The starting design is a nanobody against a DUF3794 domain-containing protein from Clostridium.

Target: MINIYENLIEYSGVSEYIPKDISCYKEFNLESVINLSFDRPKMKEIIKTSIKPKINSTRIINTPTGKSLEGQELTGKKYIIEGQVNIRIDYLSETEDNKVHCTRYKQNFSSGIILHRNIVNNSILIPSIFIEQINAELLSNEQALVITTLLSTVEV

Starting nanobody: QVQLQESGGGLVQPGGSLRLSCAASGRTEGIILASWFRQAPGKEREFVATATLSGGSLFYADSVQGRFTVSRDNAKNTVYLQMNSLKPEDTAVYYCAIQEQISKITSRRYWGQGTQVTVSS

The predicted pose of the binder on its target:
């Protein structure tokens, strides 16, 4: 068995610490398909993927109570986080000079976190977004896939 | 280091099925992502499918969506590509690629040697 070649991919934005003992949270993957603009040099190799999350807005909504299809208790209240991840890909071009180029992409997301029943309207709620993992794949010389594992939390 | 061994290729008639295997050995505990690519003669290598080994994300090229399925056996460090409803256009050398997470901020990609799939009457 022989590997064709080894290459390293760097990531920036994975959270240094992931909180433990958070009762209100939701973990989810974002899949971002990033297409190069036609005037950008075509990609040969992804070198680094950098991701910064941003929360744009939050709100509490009322929902039906009961159990979800996955068996979670639906308490009648959810905390909605609307946000984005700003993605930068640094790549080697197919050109002979092997220069490093970059492209940027913004991926919006929405996360709904089930709240405890005892949350009242004037509670101070502190939202956070953590990045647990970043993966990138080159799909073609014009298209990349970035998978971001996000953890959304709300502290009460 | 990680070593990859692909198997399961061969000759099959149109409409048939094959299952490719990609077995990883060596330092395999950090493997987090597996992908399949293919390259037909005279063409550029093209993406086929990617899966996280946690199972949280699966992504397929449009040309294979609904016909190909990625699965895995984490205990054996093996990733599979089940190919159904094969067409002559699927003829190619199929490559497995994996990514090993070597730190929070770095992964390393490894490629297999390829296995030939031929779909013809």
């Amino acid at each position: 068995m022989i590997n064709i070649y080894e290459n390293l991919i760097e990531y920036s934005g994975v959270s240094e610490y992931i909180p433990k003992d958070i009762s209100c949270y939701k973990e989810f993957n974002l899949e971002s398909v990033i297409n190069l603009s036609f005037d950008r040099p075509k990609m040969k190799e992804i070198i680094k993927t950098s991701i910064k999350p941003k929360i744009n807005s939050t709100r509490i909504i009322n929902t039906p109570t009961g159990k979800s299809l996955e068996g979670q208790e639906l308490t009648g209240k959810k905390y909605i986080i609307e946000g984005q991840v700003n993605i930068r890909i640094d790549y080697l071009s197919e050109t002979e000079d092997n220069k490093v180029h970059c492209t940027r992409y913004k991926q919006n997301f929405s996360s709904g976190i089930i709240l405890h029943r005892n949350i009242v309207n004037n509670s101070i709620l502190i939202p956070s977004i953590f990045i647990e993992q970043i993966n990138a794949e080159l799909l073609s010389n014009e298209q990349a896939l970035v998978i971001t594992t996000l953890l959304s939390t709300v502290e009460v | 280091q990680v070593q990859l061994q692909e198997s399961g290729g061969g000759l099959v008639q149109p409409g048939g099925s094959l299952r490719l295997s990609c077995a990883a050995s060596g330092r395999t505990e950090g493997i987090i992502l597996a992908s399949w690519f293919r390259q037909a003669p005279g063409k550029e290598r093209e993406f086929v499918a990617t899966a996280t080994l946690s199972g949280g994300s699966l992504f397929y090229a449009d040309s294979v969506q609904g016909r190909f399925t990625v699965s895995r056996d984490n205990a054996k460090n093996t990733v599979y590509l089940q190919m159904n409803s094969l067409k002559p256009e699927d003829t190619a050398v199929y490559y497995c690629a994996i990514q090993e997470q070597i730190s929070k901020i770095t992964s390393r990609r490894y490629w297999g040697q390829g296995t030939q799939v031929t779909v013809s009457s």

Numbering is sequential along each chain, not by an antibody scheme. The binder's CDR3 pairs backbone to backbone with target N7, I9 and Y11, while CDR1 and CDR2 cover a strand surface that includes target N135, E137, L145 and I147. All structures and outcomes here are computed, not measured. Each variant makes its replacements in the running best and is compared with it.

## Variant 1

Engagement of the target by S35A/Q101D/I102R is predicted to wane sharply. No reliable pose emerges, so contacts cannot explain why. Alanine lacks the hydroxyl that binder S35 offers target E137, and two charges enter CDR3, but no single cause is isolated. The start remains the running best.

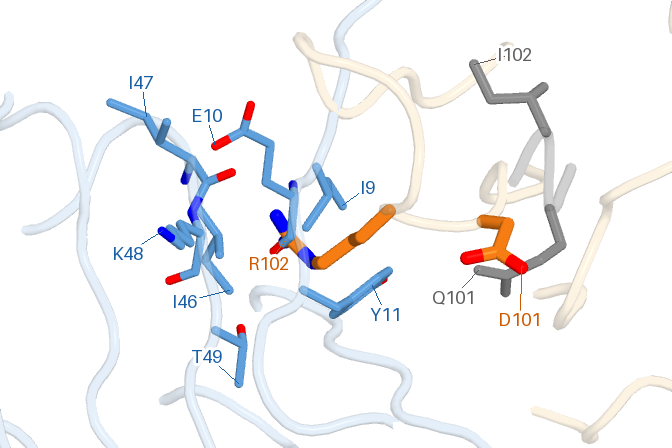
Q101D/I102R laid onto the starting pose near target I9, E10 and Y11, with old side chains gray, new ones orange and target residues blue. Dashes in these pictures mark polar contacts in a single prediction; the discussion ignores those that don't recur across predictions.

## Variant 2

With S35G/I105V/S107V installed, the nanobody is expected to be a far inferior binder. Its placement is again uncertain. Valine cannot make the side-chain hydrogen bond from binder S107 to target Y11, and glycine cannot bond to target E137 as serine does; either loss could contribute.

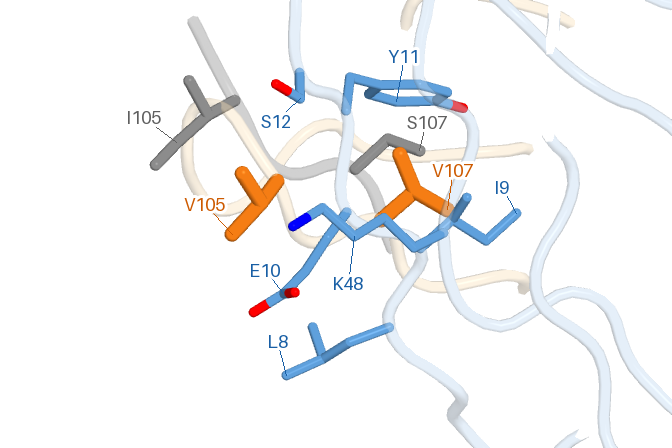
S107V/I105V laid onto the starting pose beside target I9, E10 and Y11.

## Variant 3

In the models, G55T/K104R appears to boost binding. Binder G55 has no steady contact, whereas threonine rests against target N29 and E31 and hydrogen-bonds to E31. Binder R104 keeps lysine's contacts with target V14 and the S15 backbone, but not E16. Binder Q101 gains a bond to target N135, while binder S35 loses its bond to target E137. The new threonine plausibly helps, and both replacements enter the running best.

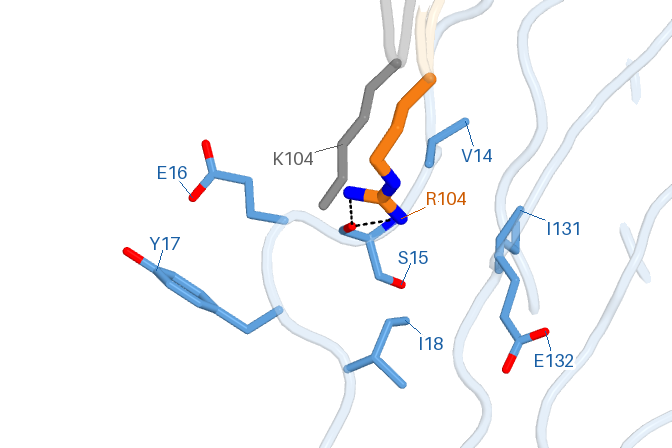
K104R beside target V14, S15 and E16.

## Variant 4

I32Y/R104S seems to hurt predicted binding. Binder Y32 keeps the contact with target N135 and adds Q133. Short S104, however, loses the bond to the target S15 backbone and only grazes V14, which binder I105 also releases. Position 104 may need a long, polar side chain. Neither replacement is kept.

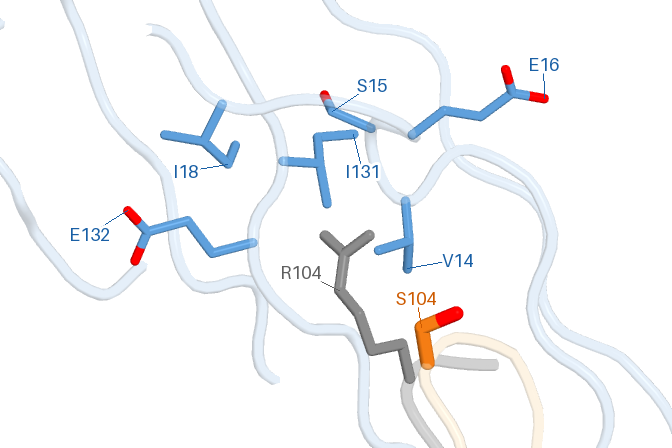
R104S near target V14, S15 and E16.

## Variant 5

S54N/R109S is predicted to be roughly affinity-neutral. Binder N54 gains a hydrogen bond to target Q133, where serine made little contact. Binder S109 gives up the salt bridge to target E137 but keeps its backbone bond to N7, and binder S35 regains E137. Gains and losses may cancel, and the running best stands.

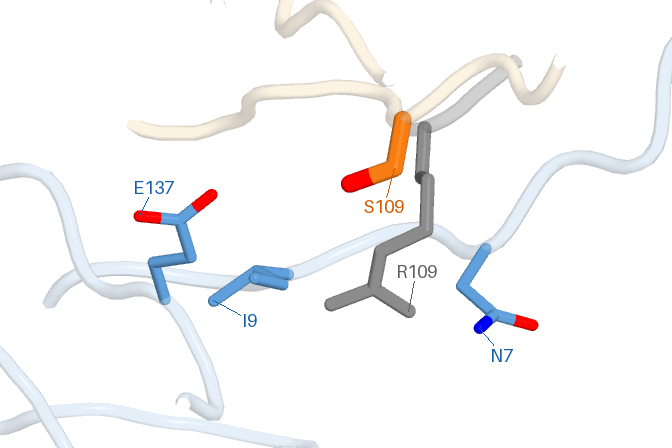
R109S with target N7, I9 and E137.

## Variant 6

Engagement by T50M/I105L/R108F weakens in the prediction. Binder M50 reaches target L145, and binder F108 lies against target L8 as arginine did. Binder L105 keeps its backbone pairing but leaves target V14, while binder T52 loses target I147 and binder T55 its bond to target E31. The added hydrophobic bulk apparently fails to repay these losses, and the variant is dropped.

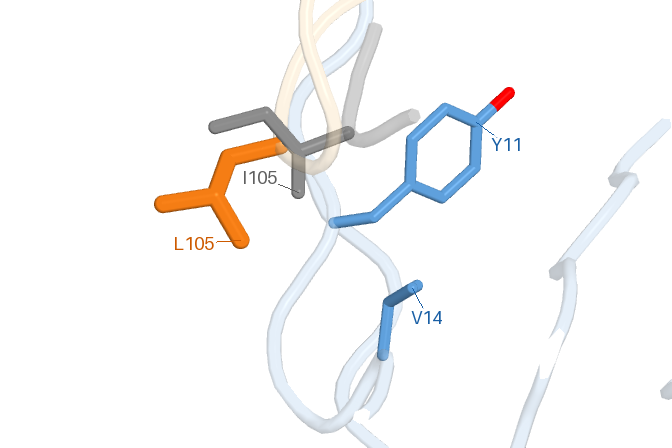
I105L beside target Y11 and V14.

## Variant 7

S57N/R104F/T106M is expected to make an inferior binder. Binder N57 retains the bond to target E31, and binder M106 settles against target L8. Binder F104, though, cannot hydrogen-bond to the target S15 backbone and scarcely reaches V14. The resemblance to variant 4 points toward position 104. The running best is unchanged.

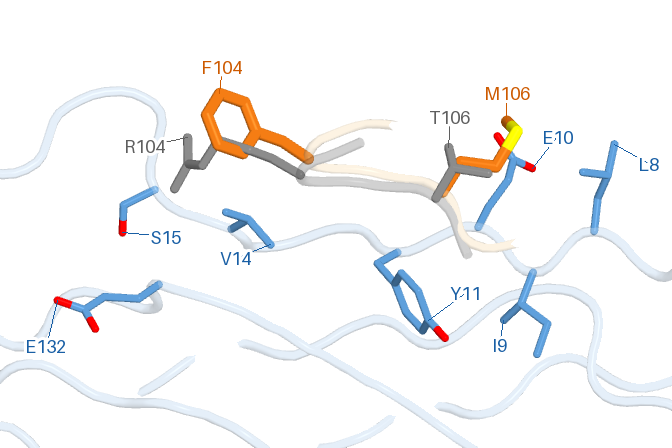
R104F/T106M with target L8, V14 and S15.

## Variant 8

By computation, I32V/L33F appears to strengthen binding. Binder V32 holds target N135 just as isoleucine did. At binder position 33, leucine lay against target E137 alone, whereas phenylalanine spreads across N135, A136, E137, L145 and I147. A broad ring likely suits this patch because it covers both aliphatic side chains and the carbon-bearing parts of polar ones. This becomes the running best.

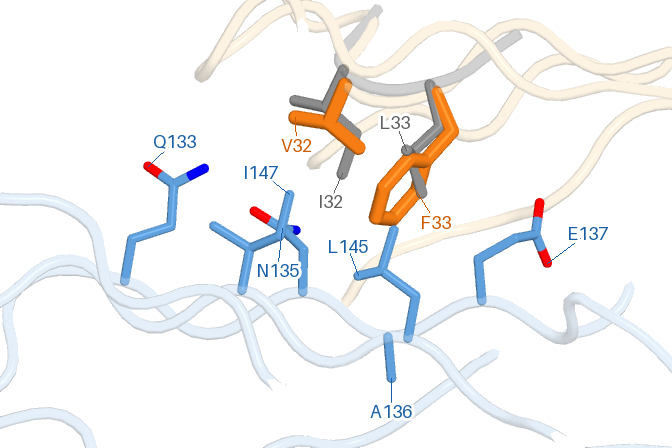
L33F/I32V against target N135, A136, E137, L145 and I147.

## Variant 9

F33G/S57K seems to hurt modelled binding badly. Binder K57 trades serine's hydrogen bond for a salt bridge with target E31, but glycine abandons the whole patch that binder F33 covered. The charge pair probably cannot compensate for that uncovered surface. Both replacements are discarded.

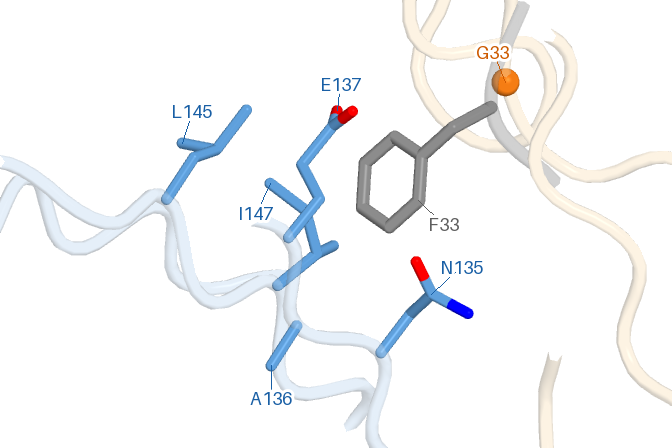
F33G opposite target N135, E137, L145 and I147.

## Variant 10

I105Y/S107Y is predicted to be strongly affinity-reducing. Both tyrosines keep their backbone bonds, but binder Y105 loses target V14, and binder Y107 touches target Y11 without serine's hydrogen bond. Farther away, binder F33 and T55 shed contacts, suggesting that the bulkier loop disturbs the fit. The running best stays.

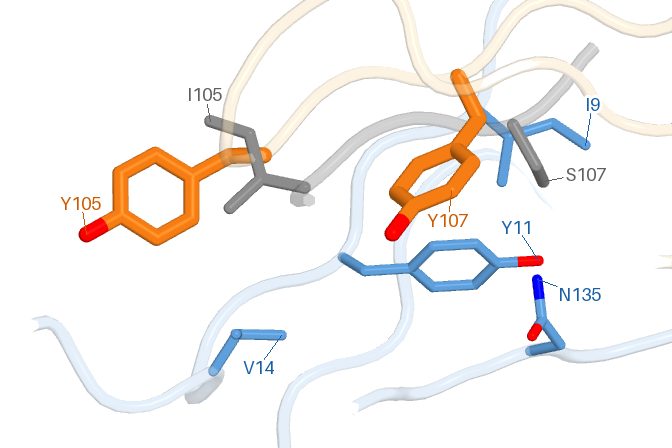
S107Y/I105Y beside target I9, Y11 and V14.

## Variant 11

Predicted engagement by S54H/I105Y persists about unchanged. Binder H54 reaches farther than serine, bonding to target N135 and resting on I147. Binder Y105 now keeps both the backbone bond to target Y11 and the V14 contact. Tyrosine can therefore fit here, which casts suspicion on S107Y in variant 10, although histidine could be masking a cost. Nothing is carried forward.

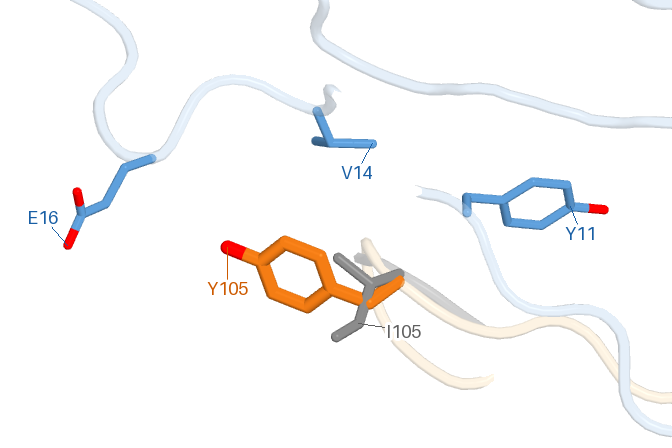
I105Y with target Y11, V14 and E16.

## Variant 12

With S54I/I105T/S107T installed, the nanobody is expected to be a superior binder. Binder I54 gains contact with target N135, and binder Q101 adds a bond to target Q133. Both threonines preserve their predecessors' contacts, including the hydrogen bond from position 107 to target Y11. Threonine's branching favors extended strands and may steady this pairing. The replacements share the credit and join the running best.

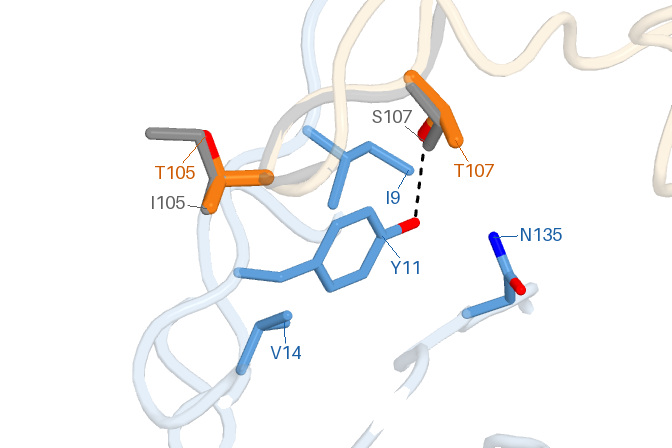
S107T/I105T along target I9, Y11 and V14.

## Variant 13

In the models, I102D/T107I appears to compromise binding severely. Binder position 102 only brushes target L8, before and after. Isoleucine at 107 keeps the backbone pairing but lacks a hydroxyl for target Y11, and binder Q99 loses its bond to that tyrosine too. Together with valine and tyrosine, this suggests that 107 needs a small hydroxyl-bearing residue, though the new charge may also cost something. The variant is set aside.

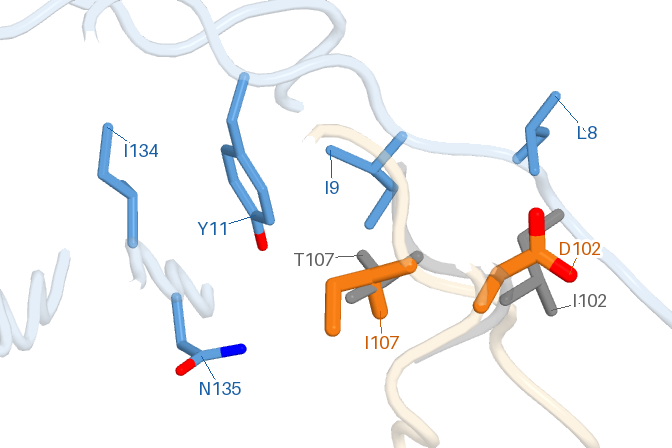
T107I/I102D near target L8, I9 and Y11.

## Variant 14

R104F/T105P seems to lower predicted binding. Binder F104 again forfeits the bond to the target S15 backbone. Binder P105 retains a backbone bond to target Y11, presumably through its carbonyl since proline has no amide hydrogen, but leaves V14. Either loss could matter, and the running best holds.

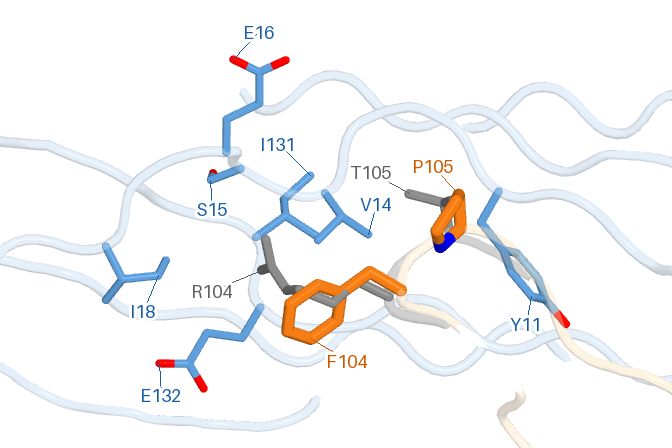
T105P/R104F beside target Y11, V14 and S15.

## Variant 15

T52L/Q101T/T105I is computed to be markedly affinity-reducing. Binder L52 still meets target I147, and binder I105 keeps threonine's contacts. Binder T101, however, seems too short for glutamine's bonds to target Q133 and N135. Binder F33, I54 and T55 also lose contacts, so crowding by leucine is another possible cause. None is kept.

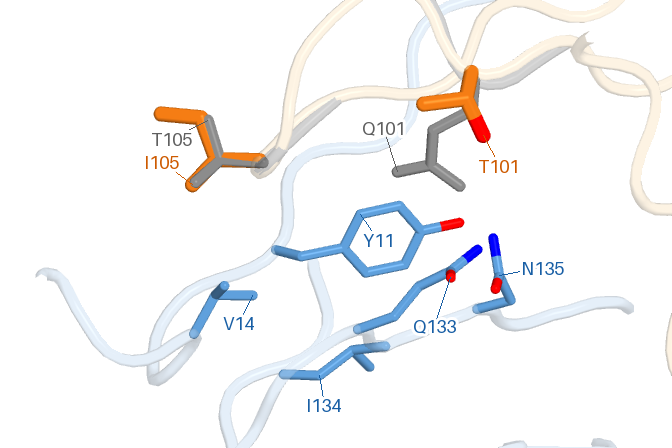
T105I/Q101T with target Y11, V14, Q133 and N135.

## Variant 16

Engagement by F33L/T55S is predicted to wane. Binder L33 only skims target A136 and E137, giving up the ring's broad coverage. Binder S55 still bonds to target E31 but, without threonine's methyl, no longer nestles against E31 or I147. Both replacements shrink the contact surface, the likely reason for the decline.

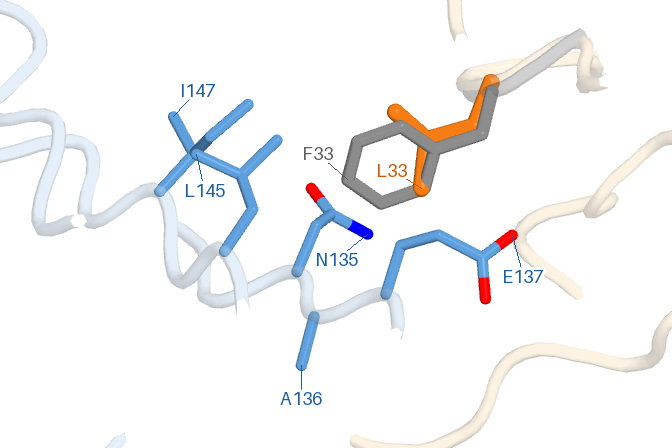
F33L facing target N135, A136, E137, L145 and I147.

## What the target favors

The best design overall is variant 12, carrying I32V/L33F/S54I/G55T/K104R/I105T/S107T. It is predicted to bind far better than the start, with a confidently modelled interface.

Final nanobody: QVQLQESGGGLVQPGGSLRLSCAASGRTEGIVFASWFRQAPGKEREFVATATLITGSLFYADSVQGRFTVSRDNAKNTVYLQMNSLKPEDTAVYYCAIQEQISRTTTRRYWGQGTQVTVSS

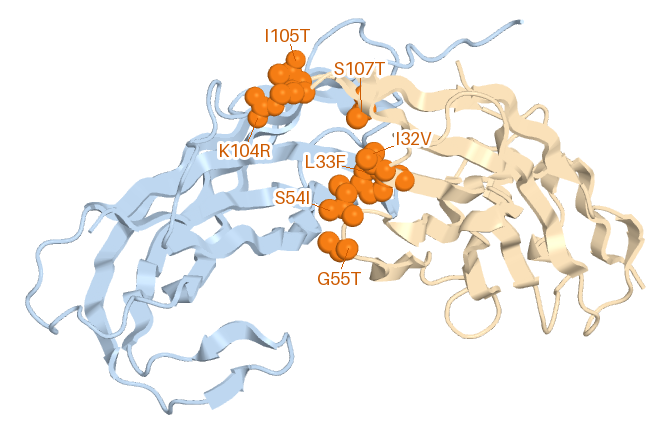
The final complex, with the target pale blue, the binder pale orange and side chains that differ from the start as orange spheres.

Because replacements came in groups, individual preferences are inferences. The predictions favor a CDR3 whose positions 105, 107 and 109 pair with the backbone of target Y11, I9 and N7. Binder 107 does best as serine or threonine, bonding to target Y11, while 105 is more tolerant provided it still touches target V14. A long, basic residue at binder 104 reaches the target S15 backbone, and binder Q99 and Q101 supply hydrogen bonds to target Y11, E137, Q133 and N135.

On the neighboring surface, the predictions favor phenylalanine at binder 33 over target N135, E137, L145 and I147, flanked by aliphatic residues at 32 and 54. Threonine at binder 55 offers both packing and a bond to target E31.

They disfavor shrinking binder 33, shortening 101, putting serine or phenylalanine at 104, and placing a bulky or purely hydrophobic side chain at 107.